Target, the PINc domain of endoribonuclease Nob1 from Methanocaldococcus jannaschii: VLDASAIIHGYNPIIEEGEHYTTPEVLEEIESKKIIVEQALDFGKLKIMSPNREYIKKVEEVVKKTGDNLSQQDIGVLALALNLNAILYTDDYGIQNVAKKLNIEVR

Starting antibody Fv: VH: EVQLVESGGGLVQPGRSLRLSCTASGFTFSKYAMDWVRQAPGKGLEWVAEIENALTNYHTEYAESVKGRFTISRDDSKSIVYLQMNSLRTEDTALYYCTRLYFFKFRYSFGFALDVWGKGTTVTVSS VL: DIQMTQSPSSVSASVGDRVTITCRASQSISGYLNWYQQKPGKAPKLLIYKASTLQSGVPSRFSGSGSGTDFTLTISSLQPEDFASYFCQQDDDLRLTFGGGTKVEME

In silico complex, binder last:
Amino acid sequence: VLDASAIIHGYNPIIEEGEHYTTPEVLEEIESKKIIVEQALDFGKLKIMSPNREYIKKVEEVVKKTGDNLSQQDIGVLALALNLNAILYTDDYGIQNVAKKLNIEVR
Amino acid sequence: EVQLVESGGGLVQPGRSLRLSCTASGFTFSKYAMDWVRQAPGKGLEWVAEIENALTNYHTEYAESVKGRFTISRDDSKSIVYLQMNSLRTEDTALYYCTRLYFFKFRYSFGFALDVWGKGTTVTVSS
Amino acid sequence: DIQMTQSPSSVSASVGDRVTITCRASQSISGYLNWYQQKPGKAPKLLIYKASTLQSGVPSRFSGSGSGTDFTLTISSLQPEDFASYFCQQDDDLRLTFGGGTKVEME
Repeated sequence: VLDASAIIHGYNPIIEEGEHYTTPEVLEEIESKKIIVEQALDFGKLKIMSPNREYIKKVEEVVKKTGDNLSQQDIGVLALALNLNAILYTDDYGIQNVAKKLNIEVR
Repeated sequence: EVQLVESGGGLVQPGRSLRLSCTASGFTFSKYAMDWVRQAPGKGLEWVAEIENALTNYHTEYAESVKGRFTISRDDSKSIVYLQMNSLRTEDTALYYCTRLYFFKFRYSFGFALDVWGKGTTVTVSS
Repeated sequence: DIQMTQSPSSVSASVGDRVTITCRASQSISGYLNWYQQKPGKAPKLLIYKASTLQSGVPSRFSGSGSGTDFTLTISSLQPEDFASYFCQQDDDLRLTFGGGTKVEME
């Protein structure tokens, strides 16, 4: 699962191994890398998915306990990574802190 | 405009099956989770089932009272949500509403509410 | 499942009155509470979501408050069109549950 920070800072799902996922909210946030994202979608290397409500609620519970200020986009990528049991790519320390408490592998 | 129209209600005997349909119009159906809510005569509202959209891989949830007997499904190409009701009981007698679940995005959280309702279709289960 | 207890079950009021309806959850639902209005013979209508946010087109005389387990719907000055039944509903759990309803009747 790709957070906006990973894509903005140069992660290219076309050249990386495996299948990649992100949320609609992350795509709305990205301005500068749209061509790379469109190509990754066209090649089947990137899929747009949303987490189900169960995983959103689990992430929100952890965020409430830690007191971190995570945006809805941040909550969404964490929830999707939890839902899919996938590796989360992000440079955001707040996301990394919550991911650790959820036992989500971060790179 | 945004509309939900239920059909398929009727009078059936206990133990029989019935399938409700709900036709959606005026919005992009495939983007929304859809729910069924029922109301027994003179009673309050009872949530029955939900089916989420394709982005959530069509996740479903059921009230405990109907789990194993009812199946919610959807056809995004036709903008229809279905409720298959098997092993009907007299306590399933109600007006069945089709509803749209709206996903509200706040800066630091999410919310969900049933923002569009149909007029309902009546199901009567009696011998 | 999360039980929702509404009170009163009915209230008789006159036009211009301030009407207060309460809703109590069996466990904390944070602010994940919605309010619906149902006029006789009609489908329910969303009034308030996330405890206090008015749905588009809902008059400002309606307000919602509360968090945790205790929630309140207030009609500051009752109008003739406000005679209806009102339901609270939690969206904290995947399985949605409604309160038993409150009927607001003409005195």

The site spans the target's helical residues P24, E25 and E28, a strand and loop from I48 to N52, a highly charged helix from R53 to K64, and a loop and helix from N69 to G76. Antibody residues carry H: (heavy) or L: (light), while target residues have no prefix. Numbering is sequential along each chain. All structures and binding outcomes here come from computation, not measurement.

Each variant is made from, and compared with, the best design so far, called the incumbent.

## Variant 1

What does H:F110->Y + L:L94->Q do to the starting design?

Prediction: The pair is expected to hurt and is dropped. Neither design has a reliable placement on the target, so contacts cannot explain why.

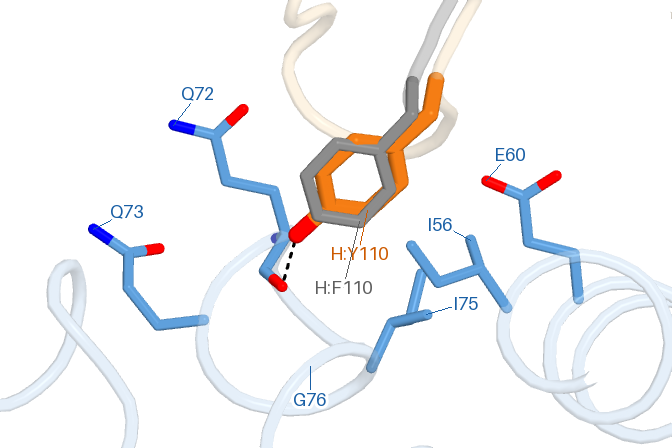
H:F110->Y near I56, E60, Q72 and I75, with the old side chain gray, the new one orange and target residues blue. Each close-up shows one of several predicted models, with close polar atoms joined by dashes; the text follows the consensus of the predictions, so the two can differ.

## Variant 2

How does H:K105->N + H:F112->N fare?

Prediction: Predicted binding is reduced, and the incumbent stays. CDR-H3 gives up a charge and an aromatic ring, but the complex is too uncertain to assign either a role.

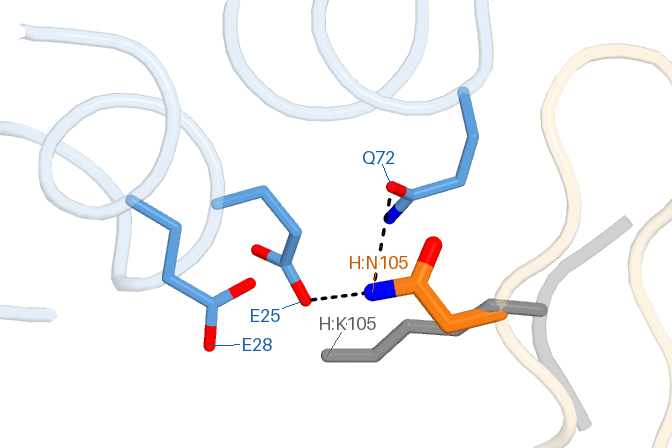
H:K105->N with E25, E28 and Q72.

## Variant 3

What follows from H:H59->L in CDR-H2?

Prediction: A predicted loss, so the starting design remains. A polar ring becomes hydrophobic, again without a trustworthy structure to interpret.

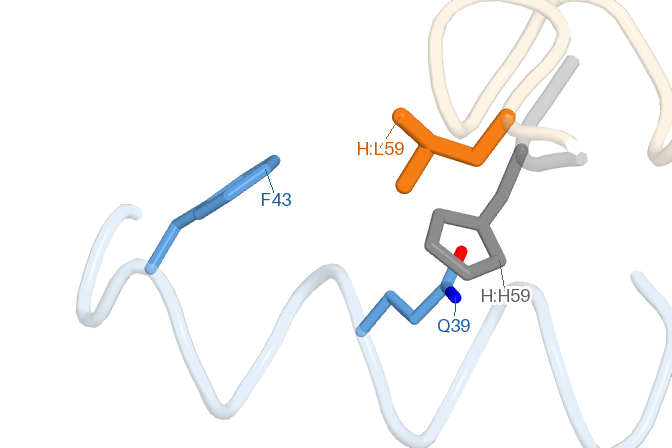
H:H59->L near Q39 and F43, with the old binder overlaid on the new pose.

## Variant 4

What is the effect of H:R107->K + H:Y108->H?

Prediction: The predicted effect is positive, and both edits are kept. The antibody now takes a credible position, with H:K107 hydrogen-bonding to Q72, backbone to backbone. H:H108 bonds to N69 and the backbone of L70. Its compact polar ring may suit this loop better than tyrosine, though neither edit is tested alone.

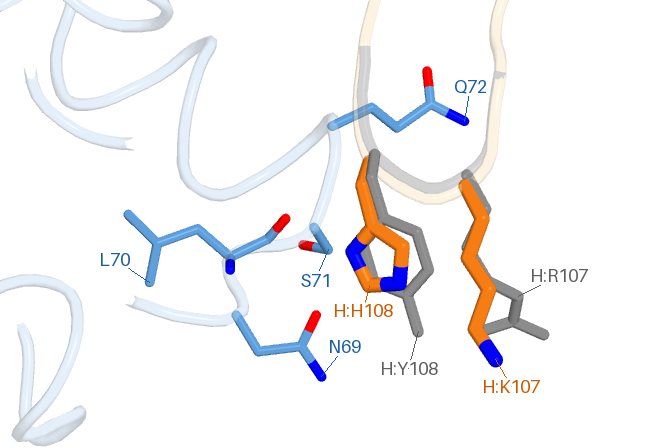
H:R107->K + H:Y108->H with N69, L70, S71 and Q72.

## Variant 5

How does H:K105->L + H:S109->R + L:S30->Q compare?

Prediction: This is a large predicted loss and is discarded. Previously, H:K105 formed salt bridges with E25 and E28, H:S109 grazed E60, Q72 and I75, and L:S30 grazed K64. Now the placement becomes unreliable. Leucine cannot pair with acids, and arginine may crowd the serine's space; either could contribute.

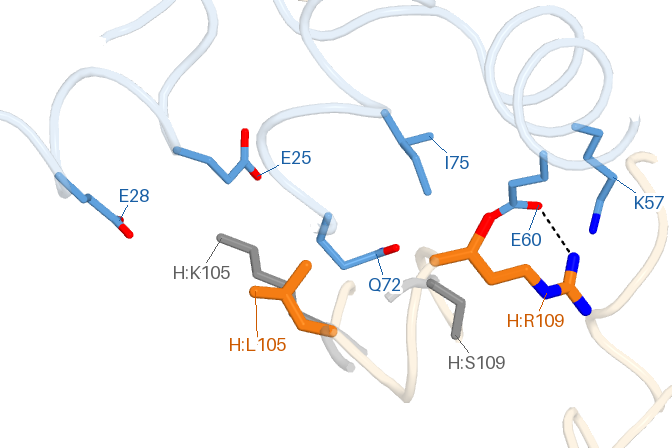
H:K105->L + H:S109->R with E25, E28, E60, Q72 and I75.

## Variant 6

What does the charge reversal L:D92->K do?

Prediction: Predicted binding is improved, giving a new incumbent. The aspartate only brushed K57, whereas lysine forms a salt bridge with E61, the likely source of the benefit. Elsewhere, backbone hydrogen bonds shift: H:F106 gains one to Q72 and L:L94 loses one to R53.

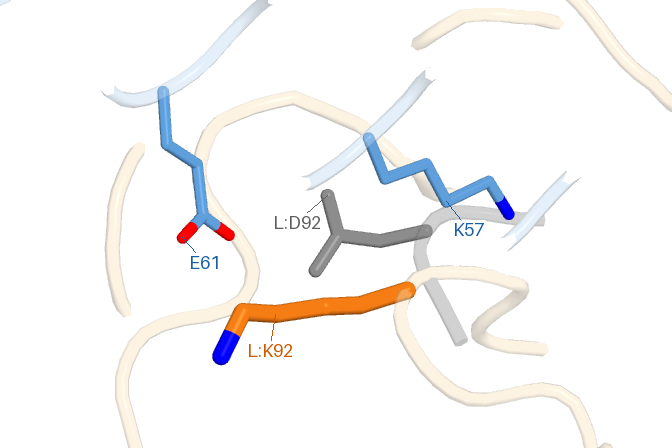
L:D92->K with K57 and E61.

## Variant 7

What happens with H:F106->E + H:K107->R?

Prediction: The predicted effect is negative, so neither is kept. H:R107 preserves its backbone bond to Q72, but H:E106 loses the one phenylalanine made, and H:H59 leaves N52. The light chain gains polar contacts with K57, E60 and E61, so the contacts give no clear explanation.

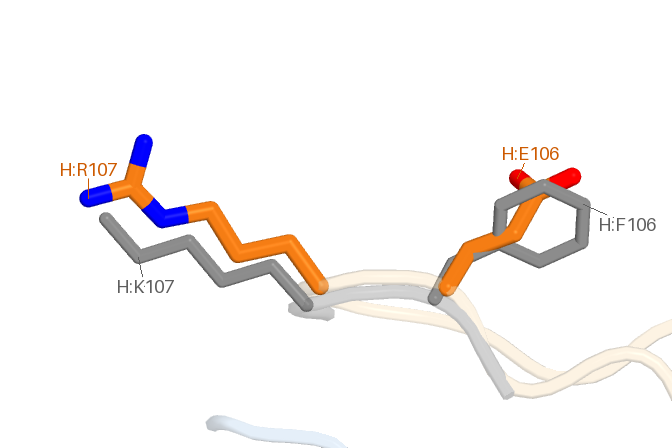
H:F106->E + H:K107->R, with no target residue near enough to draw.

## Variant 8

Does H:A54->E + H:L101->F change anything?

Prediction: Predicted binding is essentially unchanged, and the incumbent holds. Neither residue at H:54 steadily touches the target, and H:F101 rests against R53 as leucine did. Gains elsewhere, including a salt bridge from H:E52 to R53, may offset lost packing, such as H:L55 against I48.

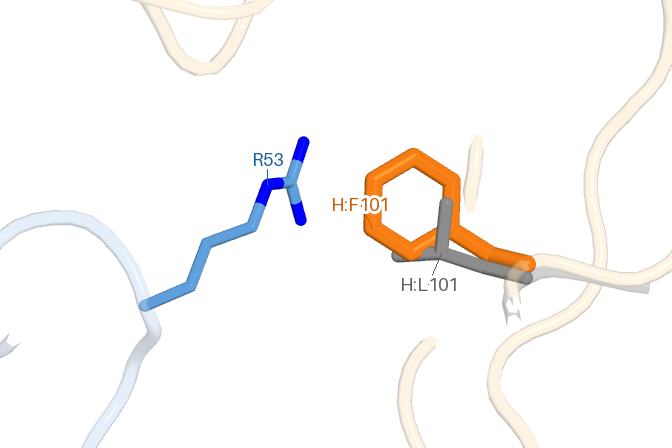
H:L101->F beside R53.

## Variant 9

What about H:L101->F + H:F103->K + H:K105->R?

Prediction: The trio is expected to help and is carried forward. H:K103 trades phenylalanine's contact with I56 for a salt bridge to E25. H:R105 bridges both E25 and E28, where the incumbent's lysine bridged only E25. H:F101 keeps the R53 contact, and L:L94 regains its bond there. Since H:F101 also appeared in a neutral variant, charge matching is the likelier cause, though it is not isolated.

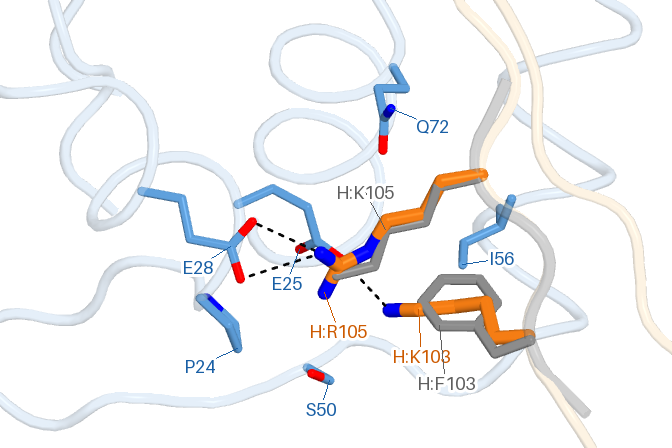
H:F103->K + H:K105->R with E25, E28, I56 and Q72.

## Variant 10

Where does H:T56->V + H:F106->L lead?

Prediction: To a predicted gain, and both edits stay. Valine replaces threonine's hydroxyl with a methyl and lies against N52 as well as S50, perhaps fitting more snugly. H:L106 loses the backbone bond to Q72 and merely skims it, suggesting that this bond is dispensable.

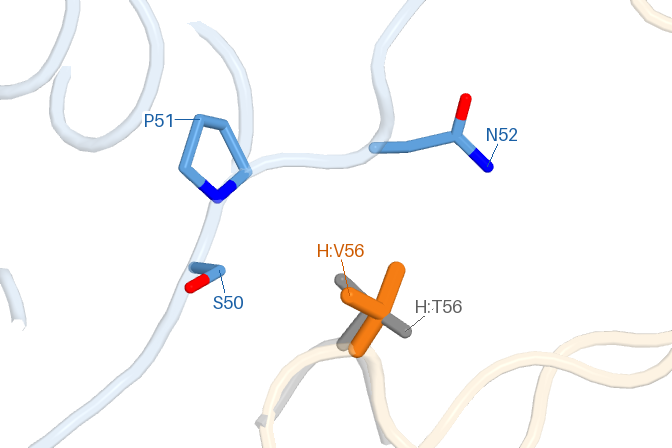
H:T56->V with S50, P51 and N52.

## Variant 11

How does H:F110->Y fare on its own?

Prediction: Predicted binding is probably reduced, so phenylalanine stays. Tyrosine retains the packing against E25, I56, Q72 and I75 and the backbone bond to E60, and adds hydrogen bonds to Q72. However, H:L55 loses touch with I48. The new bonds may not repay the cost of stripping water from the hydroxyl.

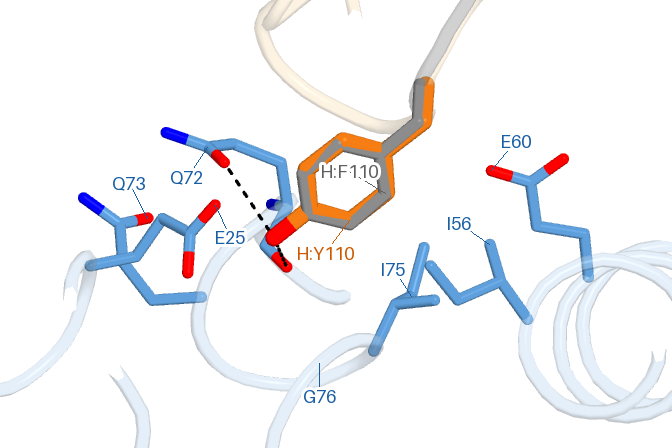
H:F110->Y among E25, I56, E60, Q72 and I75.

## Variant 12

What comes of H:L55->I + L:D91->E?

Prediction: The predicted effect is about neutral, and the incumbent stands. H:I55 shifts its packing from I48 and M49 to P24 and S50, keeping the backbone bond to S50. L:E91 holds K57 just as aspartate did. These preserved bonds may explain the tolerance, despite losses elsewhere that include the bridge from H:E52 to R53.

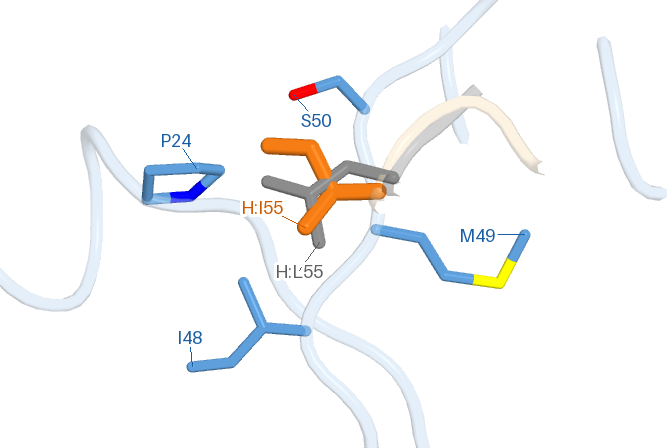
H:L55->I with P24, I48, M49 and S50.

## Variant 13

What does H:Y102->N + L:G31->D bring?

Prediction: A slight predicted gain, and both are adopted. L:D31 forms a salt bridge with K64 where glycine had no lasting contact, and L:S30 moves its hydrogen bond from E61 to K64. Position H:102 has no stable partner before or after, making the new charge pair the more plausible contributor.

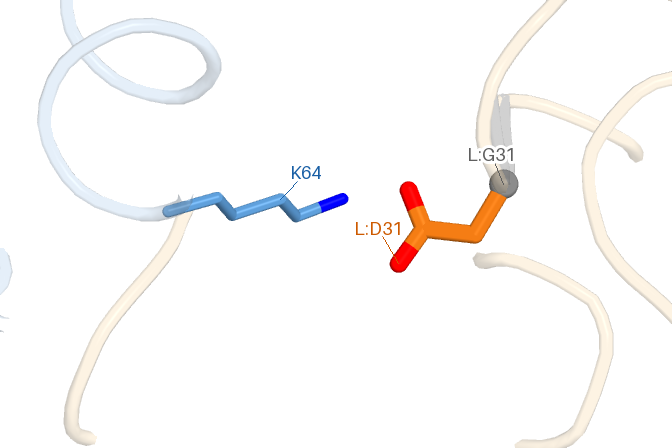
L:G31->D beside K64.

## Variant 14

How does L:D31->W + L:D91->W compare?

Prediction: Predicted binding is sharply reduced, and the aspartates stay. The tryptophans lean against K64 and K57, respectively, but both salt bridges vanish. H:L55 also loses its hold on I48, M49 and S50. Bulk appears to be a poor substitute for charge beside these lysines.

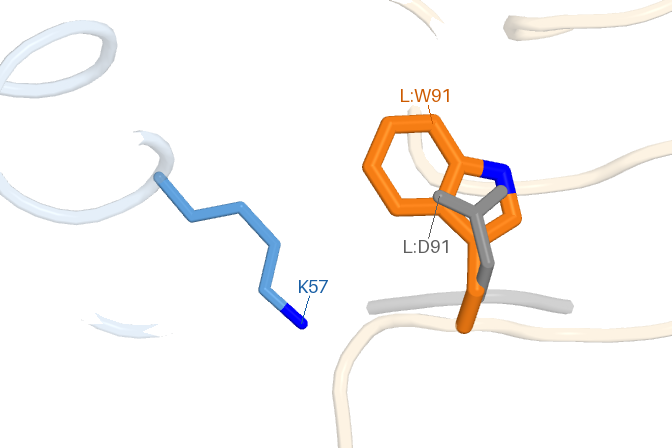
L:D91->W beside K57.

## What the target wants

The best design is variant 13, predicted to bind far better than the start, with a confidently modelled interface. It accumulates the edits of variants 4, 6, 9, 10 and 13.

Its sequence: VH: EVQLVESGGGLVQPGRSLRLSCTASGFTFSKYAMDWVRQAPGKGLEWVAEIENALVNYHTEYAESVKGRFTISRDDSKSIVYLQMNSLRTEDTALYYCTRFNKFRLKHSFGFALDVWGKGTTVTVSS VL: DIQMTQSPSSVSASVGDRVTITCRASQSISDYLNWYQQKPGKAPKLLIYKASTLQSGVPSRFSGSGSGTDFTLTISSLQPEDFASYFCQQDKDLRLTFGGGTKVEME

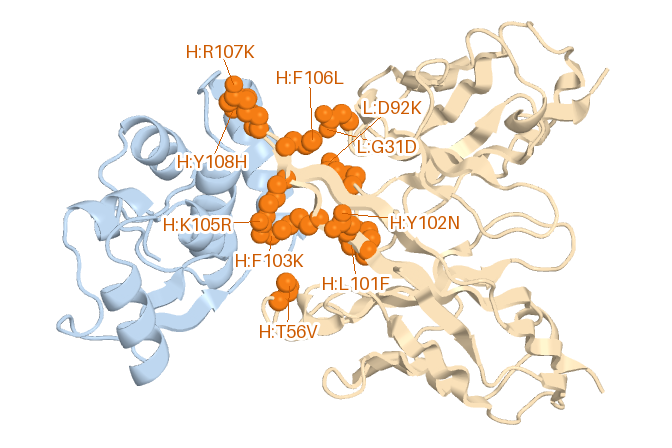
The final complex, target pale blue and binder pale orange, with side chains that differ from the start as orange spheres.

The predictions favor matching charges patch by patch. Basic side chains suit H:103 and H:105 at the E25/E28 patch, L:50 at E60, and L:92 at E61. Acidic ones suit H:50 and H:52 at R53, L:91 at K57, and L:31 at K64.

They also favor hydrophobic packing among these charges: H:F110 against I56 and I75, H:F101 and H:F112 around R53, and aliphatic residues at H:55 and H:56 beside S50. A compact polar H:H108 and the backbone of H:K107 secure the stretch from N69 to Q72.

The predictions argue against removing the positive charge at H:105 or replacing the acids at L:31 and L:91 with bulky aromatics, although both lessons come from combined edits. A hydroxyl on the H:110 ring is probably best avoided too, even though it adds hydrogen bonds.